# Substitutions at an antibody interface with a LuxR-related regulator

The target was a LuxR C-terminal-related transcriptional regulator from Sutterella, or possibly one domain of it. Its binding site was largely helical, mixing charged and hydrophobic side chains with exposed loop backbone.

Target sequence: MALKKSPAYGVVTQVDAPQEPLSEREEQVARLVLSGLTNRDIAERLGLSKRTVEFFRANAMRKLGAHNAKELRHRFKLRYP

Starting antibody Fv: VH: QVQLKQSDAELVKPGASVKISCKASGYTSISNFFHWVKQKPEQGLDWIGYINLYTGDTKYNEKFKDKVTLTADKSSSTASMHLNSLTSEDSAVYFCKRNDLTIDYWGQGTTLTVSS VL: DILMTQSHKFMSTSVGDRVSITCKASQDLGEFVAWYQQKPGRSPKVLIYSASRRATGVPDRFTGSGSGTDFTLTISNVQSEDLTDYFCQQNLNDSLTFGVGTKLELK

Folding the sequences together gives this model.
């Protein structure tokens, strides 16, 4: 049996995989989302297109493992107060 | 008003180390990134790296990774850049910068002179 | 690594002229380019962000254009205070890469 990437072997001693940090734009977008701004408002404040804001928002959600606004707020505040 | 105040100019000997600081004051709401930029006389701008003041996350330009160490002190809103094993090639003006929305904030620059 | 190439290190002009400073990226940046002005002994100042958006307080004689790999800063009706250095800068990622700069000089 090949044990090079055994899940059972690495379960307890493995810290969670290193969280991919938010980029500067992703941190900015996430903070503005949590302040209640729309994608349009965020785009205007950052000088970005609405589509670009949506891209950064989706990436921030993905990196934090958040599937809704409540999870986003919780996970974001843990690292980015 | 948001301001970035950098430490005073330094005159140092080759082989020494130096720390250049950048203190943020005033309100900054959405970004905790401190970027560092090098400029030799009559030359362009070289991005050195960044540190996130709050998380401590860093990224370095490969050109500088063995020369520079970035640190941050959240309690004083201060980012610092440590340069080691100084040579004349390190003589430059060093800037810190931050972004807040579409507004660009730059420190006043710190002139480092490495001379025997 | 993203390279930003400004093909002219120096450009000569006269007050009242129109000049265009170009910048070419080694890869598609979309609109993630800024233009900076720097006067001697001073910190850089952003003129244009997102390729074409003027920063607050920047005169409308400064215009940015382009997308992808080819970007242009145009200065119409050049003023004496405009005779200084200009840099393009990519910010597609957090690794800020600057062009070598273009110095605009009096002819």

Residues are numbered sequentially along each chain, not by an antibody convention. Initially, the heavy chain hydrogen-bonded to target Glu24 and Glu27 and reached the C-terminal Arg79, Tyr80 and Pro81. The light chain lay against target Ser23, Glu24, Arg25, Gly47 and Phe56.

All structures and binding changes described here were computational predictions, not experimental observations. Each step was compared with the working design, the best obtained up to that point.

## 1. Heavy-chain L101I

Computed binding was essentially unchanged by heavy-chain L101I, which was not kept. In CDR-H3, leucine had rested against target Arg45, and isoleucine reached Leu46 as well. Heavy-chain Asn32 and Asn99 also gained contacts with target Glu27 and Glu24, respectively, but these additions brought no evident benefit.

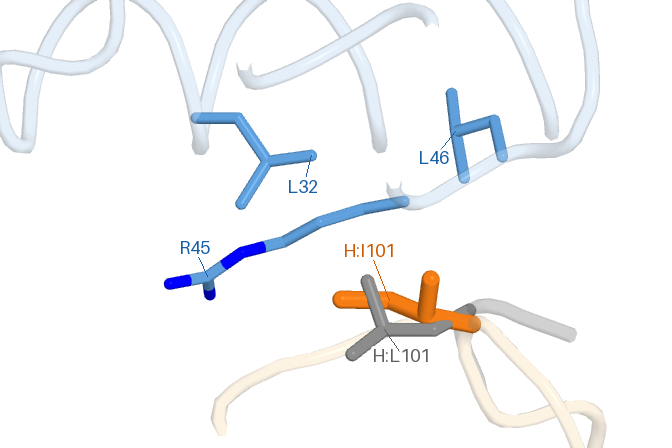
Heavy-chain L101I is shown with the old side chain in gray, the new one in orange, and target Leu32, Arg45 and Leu46 in blue. Only one of the repeated predictions is pictured each time, with dashes for its possible hydrogen bonds; the text goes by what most predictions agree on, which may be fewer bonds.

## 2. Heavy-chain I30H/light-chain D94T

With heavy-chain I30H/light-chain D94T, computed binding went down, and the pair was discarded. Ile30 in CDR-H1 had packed against target Gln28, Arg31 and Leu32, while Asp94 in CDR-L3 had hydrogen-bonded to the backbone of target Glu24. The variant could not be placed reliably, leaving its contacts and the cause of the decline unknown.

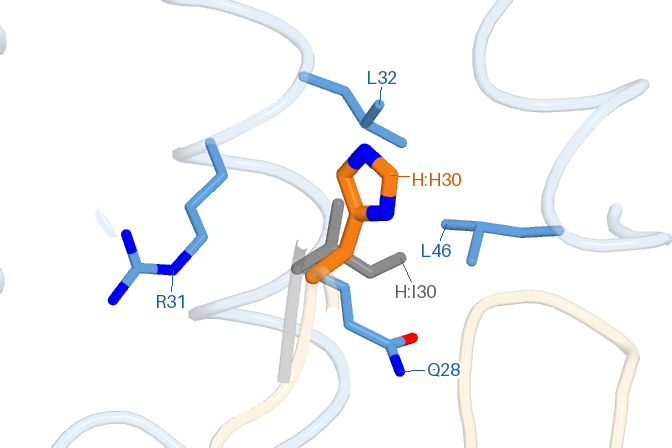
Heavy-chain I30H is shown with target Gln28, Arg31, Leu32 and Leu46.

## 3. Heavy-chain F33Y/light-chain Y49I

Heavy-chain F33Y/light-chain Y49I sent computed binding down, so the working design stood. Phe33 in CDR-H1 had covered target Ser23 and Glu24, and framework Tyr49 had lain against target Gly47. Either the added hydroxyl or the lost ring might have been responsible, but no dependable pose was available to explain the result.

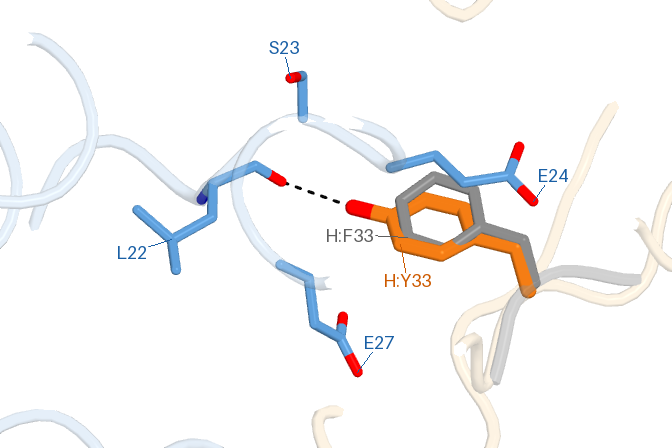
Heavy-chain F33Y appears beside target Leu22, Ser23, Glu24 and Glu27.

## 4. Heavy-chain I30T/S31T

Computed binding went up with heavy-chain I30T/S31T, which became the working design. In CDR-H1, Thr30 retained isoleucine's contact with target Gln28 but exchanged packing against Arg31 and Leu32 for a hydrogen bond from its own backbone to Arg31. Thr31 preserved serine's hydrogen bond to target Glu24 and its packing. Small, branched polar residues may have suited this polar helix face, although neither substitution was tested alone.

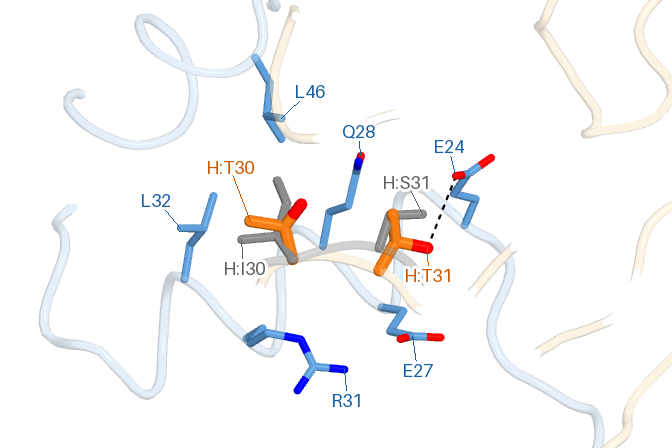
Heavy-chain I30T/S31T is drawn with target Glu24, Glu27, Gln28, Arg31 and Leu32.

## 5. Heavy-chain S29P/N52H

After heavy-chain S29P/N52H, computed binding went up, and both substitutions were carried forward. His52 in CDR-H2 kept asparagine's hydrogen bond to target Glu27 and added packing against Glu27 and Tyr80, as a polar ring can. Pro29, like serine, only grazed target Arg31, though it may have stiffened CDR-H1. Their contributions could not be separated.

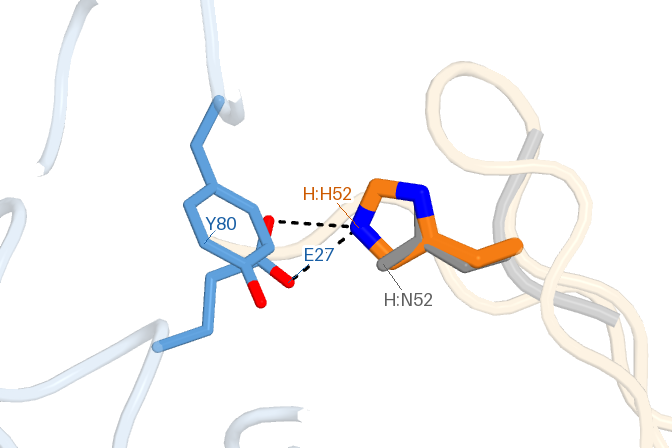
Heavy-chain N52H is shown with target Glu27 and Tyr80.

## 6. Heavy-chain N99E/light-chain Y49T

Heavy-chain N99E/light-chain Y49T drove computed binding sharply down and was rejected. Asn99 in CDR-H3 had hydrogen-bonded to target Glu24, whereas glutamate placed a negative charge beside it, probably causing repulsion. Light-chain Thr49 lost tyrosine's packing against target Gly47, and light-chain Arg53 lost a hydrogen bond to that residue's backbone, so either substitution could have contributed.

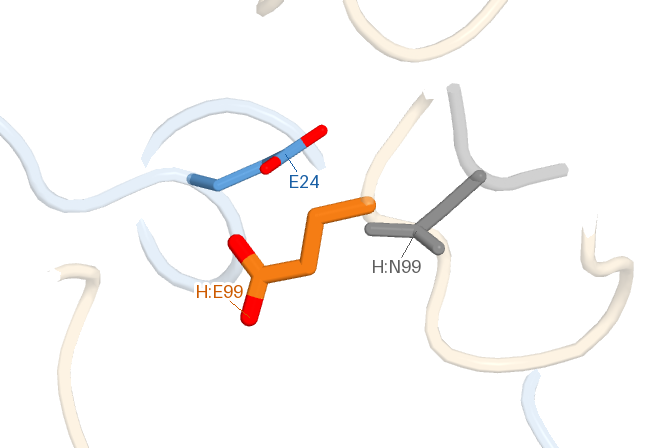
Heavy-chain N99E appears beside target Glu24, with the old binder superimposed on the new pose.

## 7. Heavy-chain F33V

On its own, heavy-chain F33V brought computed binding far down, and phenylalanine was retained. Valine still met target Glu24 but no longer reached Ser23, while heavy-chain Asn99 and light-chain Asp94 stopped packing against Glu24. The ring therefore appeared to support its neighbours' contacts as well as making its own.

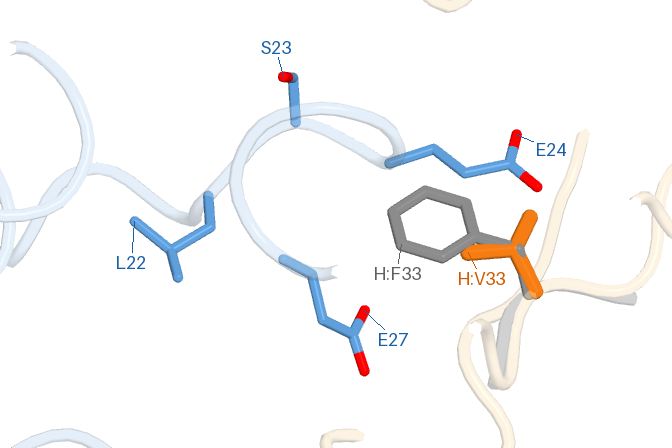
Heavy-chain F33V is drawn with target Leu22, Ser23, Glu24 and Glu27.

## 8. Heavy-chain Y54Q/light-chain R53D

Computed binding went down steeply with heavy-chain Y54Q/light-chain R53D, and neither was kept. In CDR-H2, Tyr54 had packed against target Pro81, but glutamine found no stable partner. In CDR-L2, Arg53 had hydrogen-bonded to the backbone of target Gly47 and Leu48, whereas aspartate merely brushed Gly47. Aspartate is short and cannot donate hydrogen bonds to backbone carbonyls, which plausibly explained part of the loss.

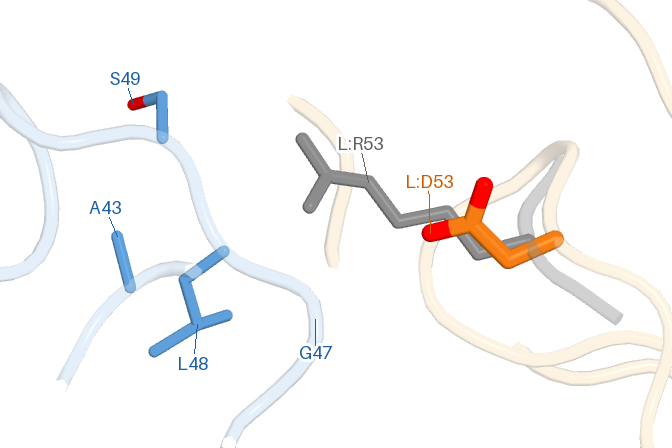
Light-chain R53D is shown with target Ala43, Gly47, Leu48 and Ser49.

## 9. Heavy-chain L101I

When heavy-chain L101I was tried on the current working design, computed binding went up and the substitution was adopted. Leucine had by now only skimmed the target, whereas isoleucine packed against Arg45. Light-chain Tyr49 moved from target Gly47 to Leu46 and bonded to the Arg45 backbone, while light-chain Ser50 switched its hydrogen bond from the backbone of Gly47 to that of Leu46. Since L101I had been neutral in step 1, its value apparently depended on the intervening substitutions.

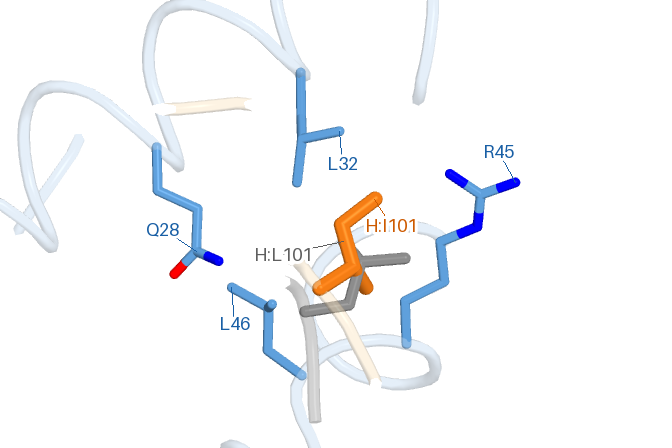
Heavy-chain L101I appears with target Gln28, Leu32, Arg45 and Leu46.

## 10. Heavy-chain F33L/T102L

Heavy-chain F33L/T102L took computed binding down markedly and was set aside. Leu33, like valine earlier, contacted target Glu24 but not Ser23, and heavy-chain Thr31 lost its hydrogen bond to Glu24. Position 102 in CDR-H3 made only marginal contact before and after. The resemblance to step 7 implicated the missing ring without excluding a cost from Leu102.

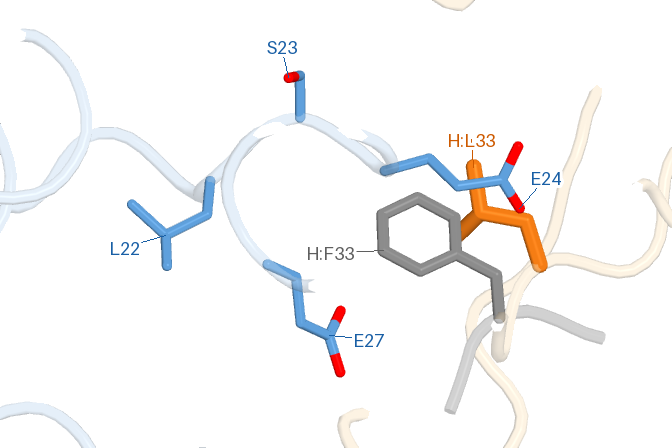
Heavy-chain F33L is shown with target Leu22, Ser23, Glu24 and Glu27.

## 11. Heavy-chain H52F/light-chain Y49K

With heavy-chain H52F/light-chain Y49K, computed binding went far down, leaving the working design unchanged. His52 had hydrogen-bonded to target Glu27, which a phenylalanine side chain cannot do, and Tyr49 had engaged target Arg45 and Leu46. Losing these interactions was a plausible cause, but the variant's pose was too uncertain to interpret.

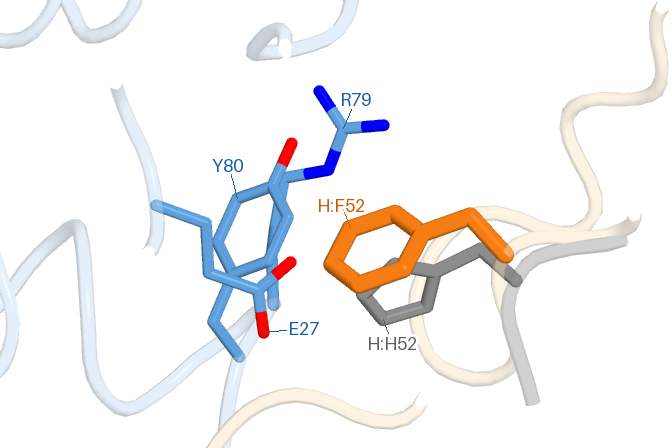
Heavy-chain H52F is drawn with target Glu27, Arg79 and Tyr80, with the variant superimposed on the earlier design's pose.

## 12. Light-chain D94H

Computed binding went down substantially with light-chain D94H, so aspartate stayed. Histidine maintained packing against target Ser23 but lost the hydrogen bond to the Glu24 backbone. Although aspartate had sat near Glu24's negative charge, that bond seemingly mattered more than any relief of repulsion.

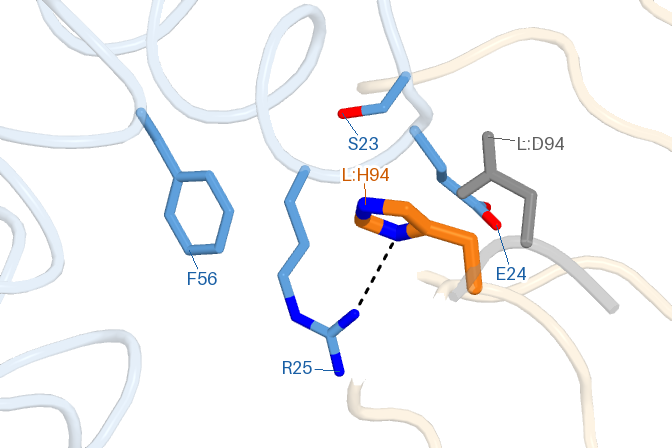
Light-chain D94H appears with target Ser23, Glu24, Arg25 and Phe56.

## 13. Heavy-chain F33W/Y54R

Heavy-chain F33W/Y54R pushed computed binding strongly down and was dropped. Trp33 retained packing against target Ser23 and Glu24 and added a hydrogen bond to Glu27. However, heavy-chain Thr31 and Asn32 lost their bonds to these glutamates, perhaps displaced by the larger ring. Arg54 also kept little of tyrosine's contact with target Pro81, offering a second possible cause.

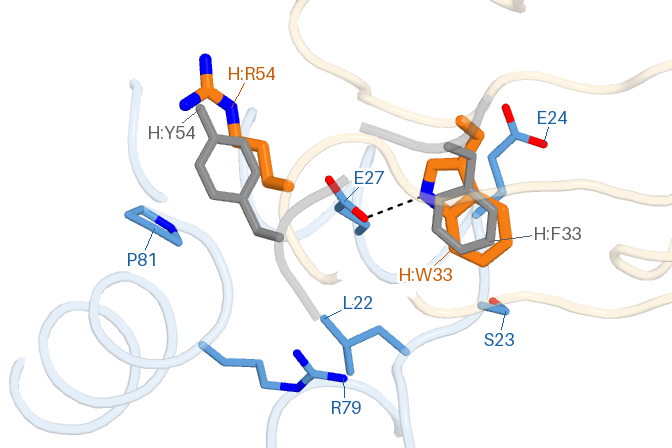
Heavy-chain F33W/Y54R is shown with target Ser23, Glu24, Glu27, Arg79 and Pro81.

## 14. Light-chain F32Y/S50H

Following light-chain F32Y/S50H, computed binding went down, and the pair was not retained. Phe32 in CDR-L1 had contacted target Arg25, Leu48 and Phe56, but tyrosine kept only Arg25. In CDR-L2, His50 bonded to the backbone of target Gly47 instead of Leu46 and gained packing against Leu48. The hydrophobic patch may have accommodated tyrosine's hydroxyl poorly, or histidine may have crowded it.

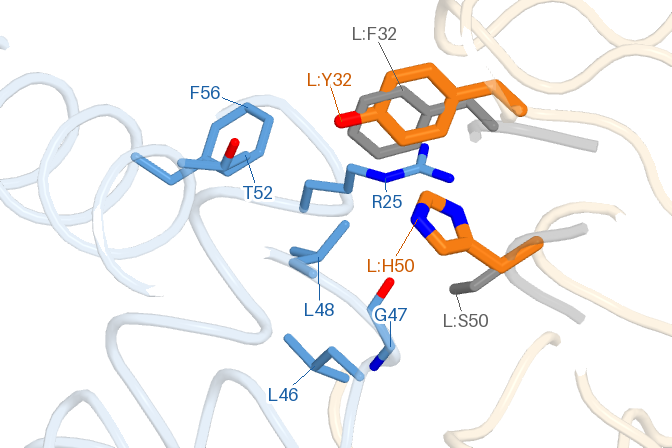
Light-chain F32Y/S50H is drawn with target Arg25, Leu46, Gly47, Leu48 and Phe56.

## 15. Heavy-chain T102G/light-chain N91E

Heavy-chain T102G/light-chain N91E moved computed binding up and entered the working design. In CDR-L3, Asn91 had scarcely reached target Arg25, whereas glutamate formed a salt bridge with it. Gly102 gave up threonine's faint contact with target Arg45, while heavy-chain Ile101 gained packing against target Leu46 and heavy-chain Thr30 bonded to target Gln28. Charge pairing was a likely contributor, although glycine may also have let CDR-H3 settle.

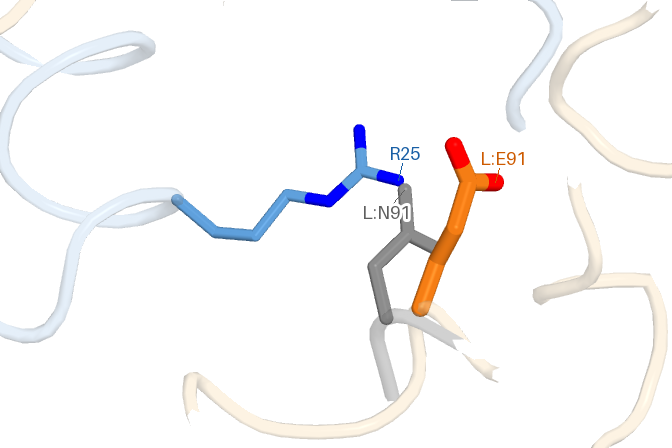
Light-chain N91E is shown beside target Arg25.

## The resulting design and the target's preferences

The best design combined heavy-chain S29P/I30T/S31T/N52H/L101I/T102G with light-chain N91E. Its computed binding had gone up greatly from the start, and its interface was predicted with confidence.

Final sequence: VH: QVQLKQSDAELVKPGASVKISCKASGYTPTTNFFHWVKQKPEQGLDWIGYIHLYTGDTKYNEKFKDKVTLTADKSSSTASMHLNSLTSEDSAVYFCKRNDIGIDYWGQGTTLTVSS VL: DILMTQSHKFMSTSVGDRVSITCKASQDLGEFVAWYQQKPGRSPKVLIYSASRRATGVPDRFTGSGSGTDFTLTISNVQSEDLTDYFCQQELNDSLTFGVGTKLELK

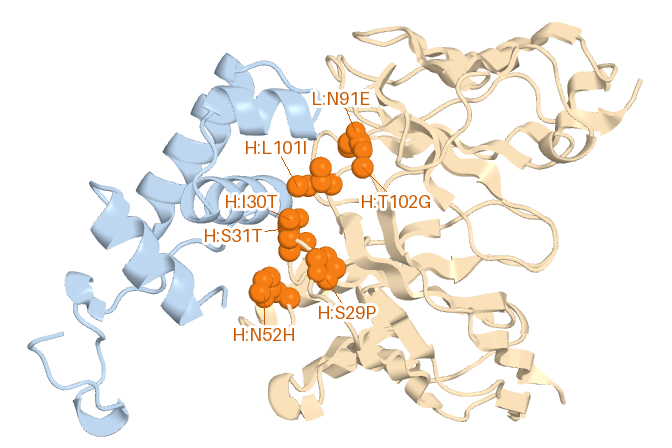
The whole final complex shows the target in pale blue, the binder in pale orange, and side chains differing from the start as orange spheres.

The predictions favored hydrogen-bond donors around the target's acidic pair: heavy-chain Thr31, His35 and Asn99 for Glu24, and heavy-chain His52 and the Asn32 backbone for Glu27. Nearby, small, polar heavy-chain Thr30 engaged target Gln28 and Arg31. Acidic side chains suited light-chain position 91, opposite target Arg25, and position 94, against the Glu24 backbone.

The preferred packing came from heavy-chain Phe33 over target Ser23 and Glu24, heavy-chain Tyr54 against target Pro81, and light-chain Phe32 against target Leu48 and Phe56. Around target residues 44 to 47, the predictions favored branched, hydrophobic heavy-chain Ile101, once CDR-H1 and CDR-H2 had changed, together with light-chain Tyr49, Ser50 and Arg53 as donors to the backbone.

The clearest changes to avoid were shrinking heavy-chain Phe33 and sacrificing the hydrogen bond of light-chain Asp94. Paired substitutions argued less directly against enlarging heavy-chain Phe33, placing acids at heavy-chain 99 or light-chain 53, removing the donor at heavy-chain 52, and replacing heavy-chain Tyr54 or light-chain Phe32 or Tyr49.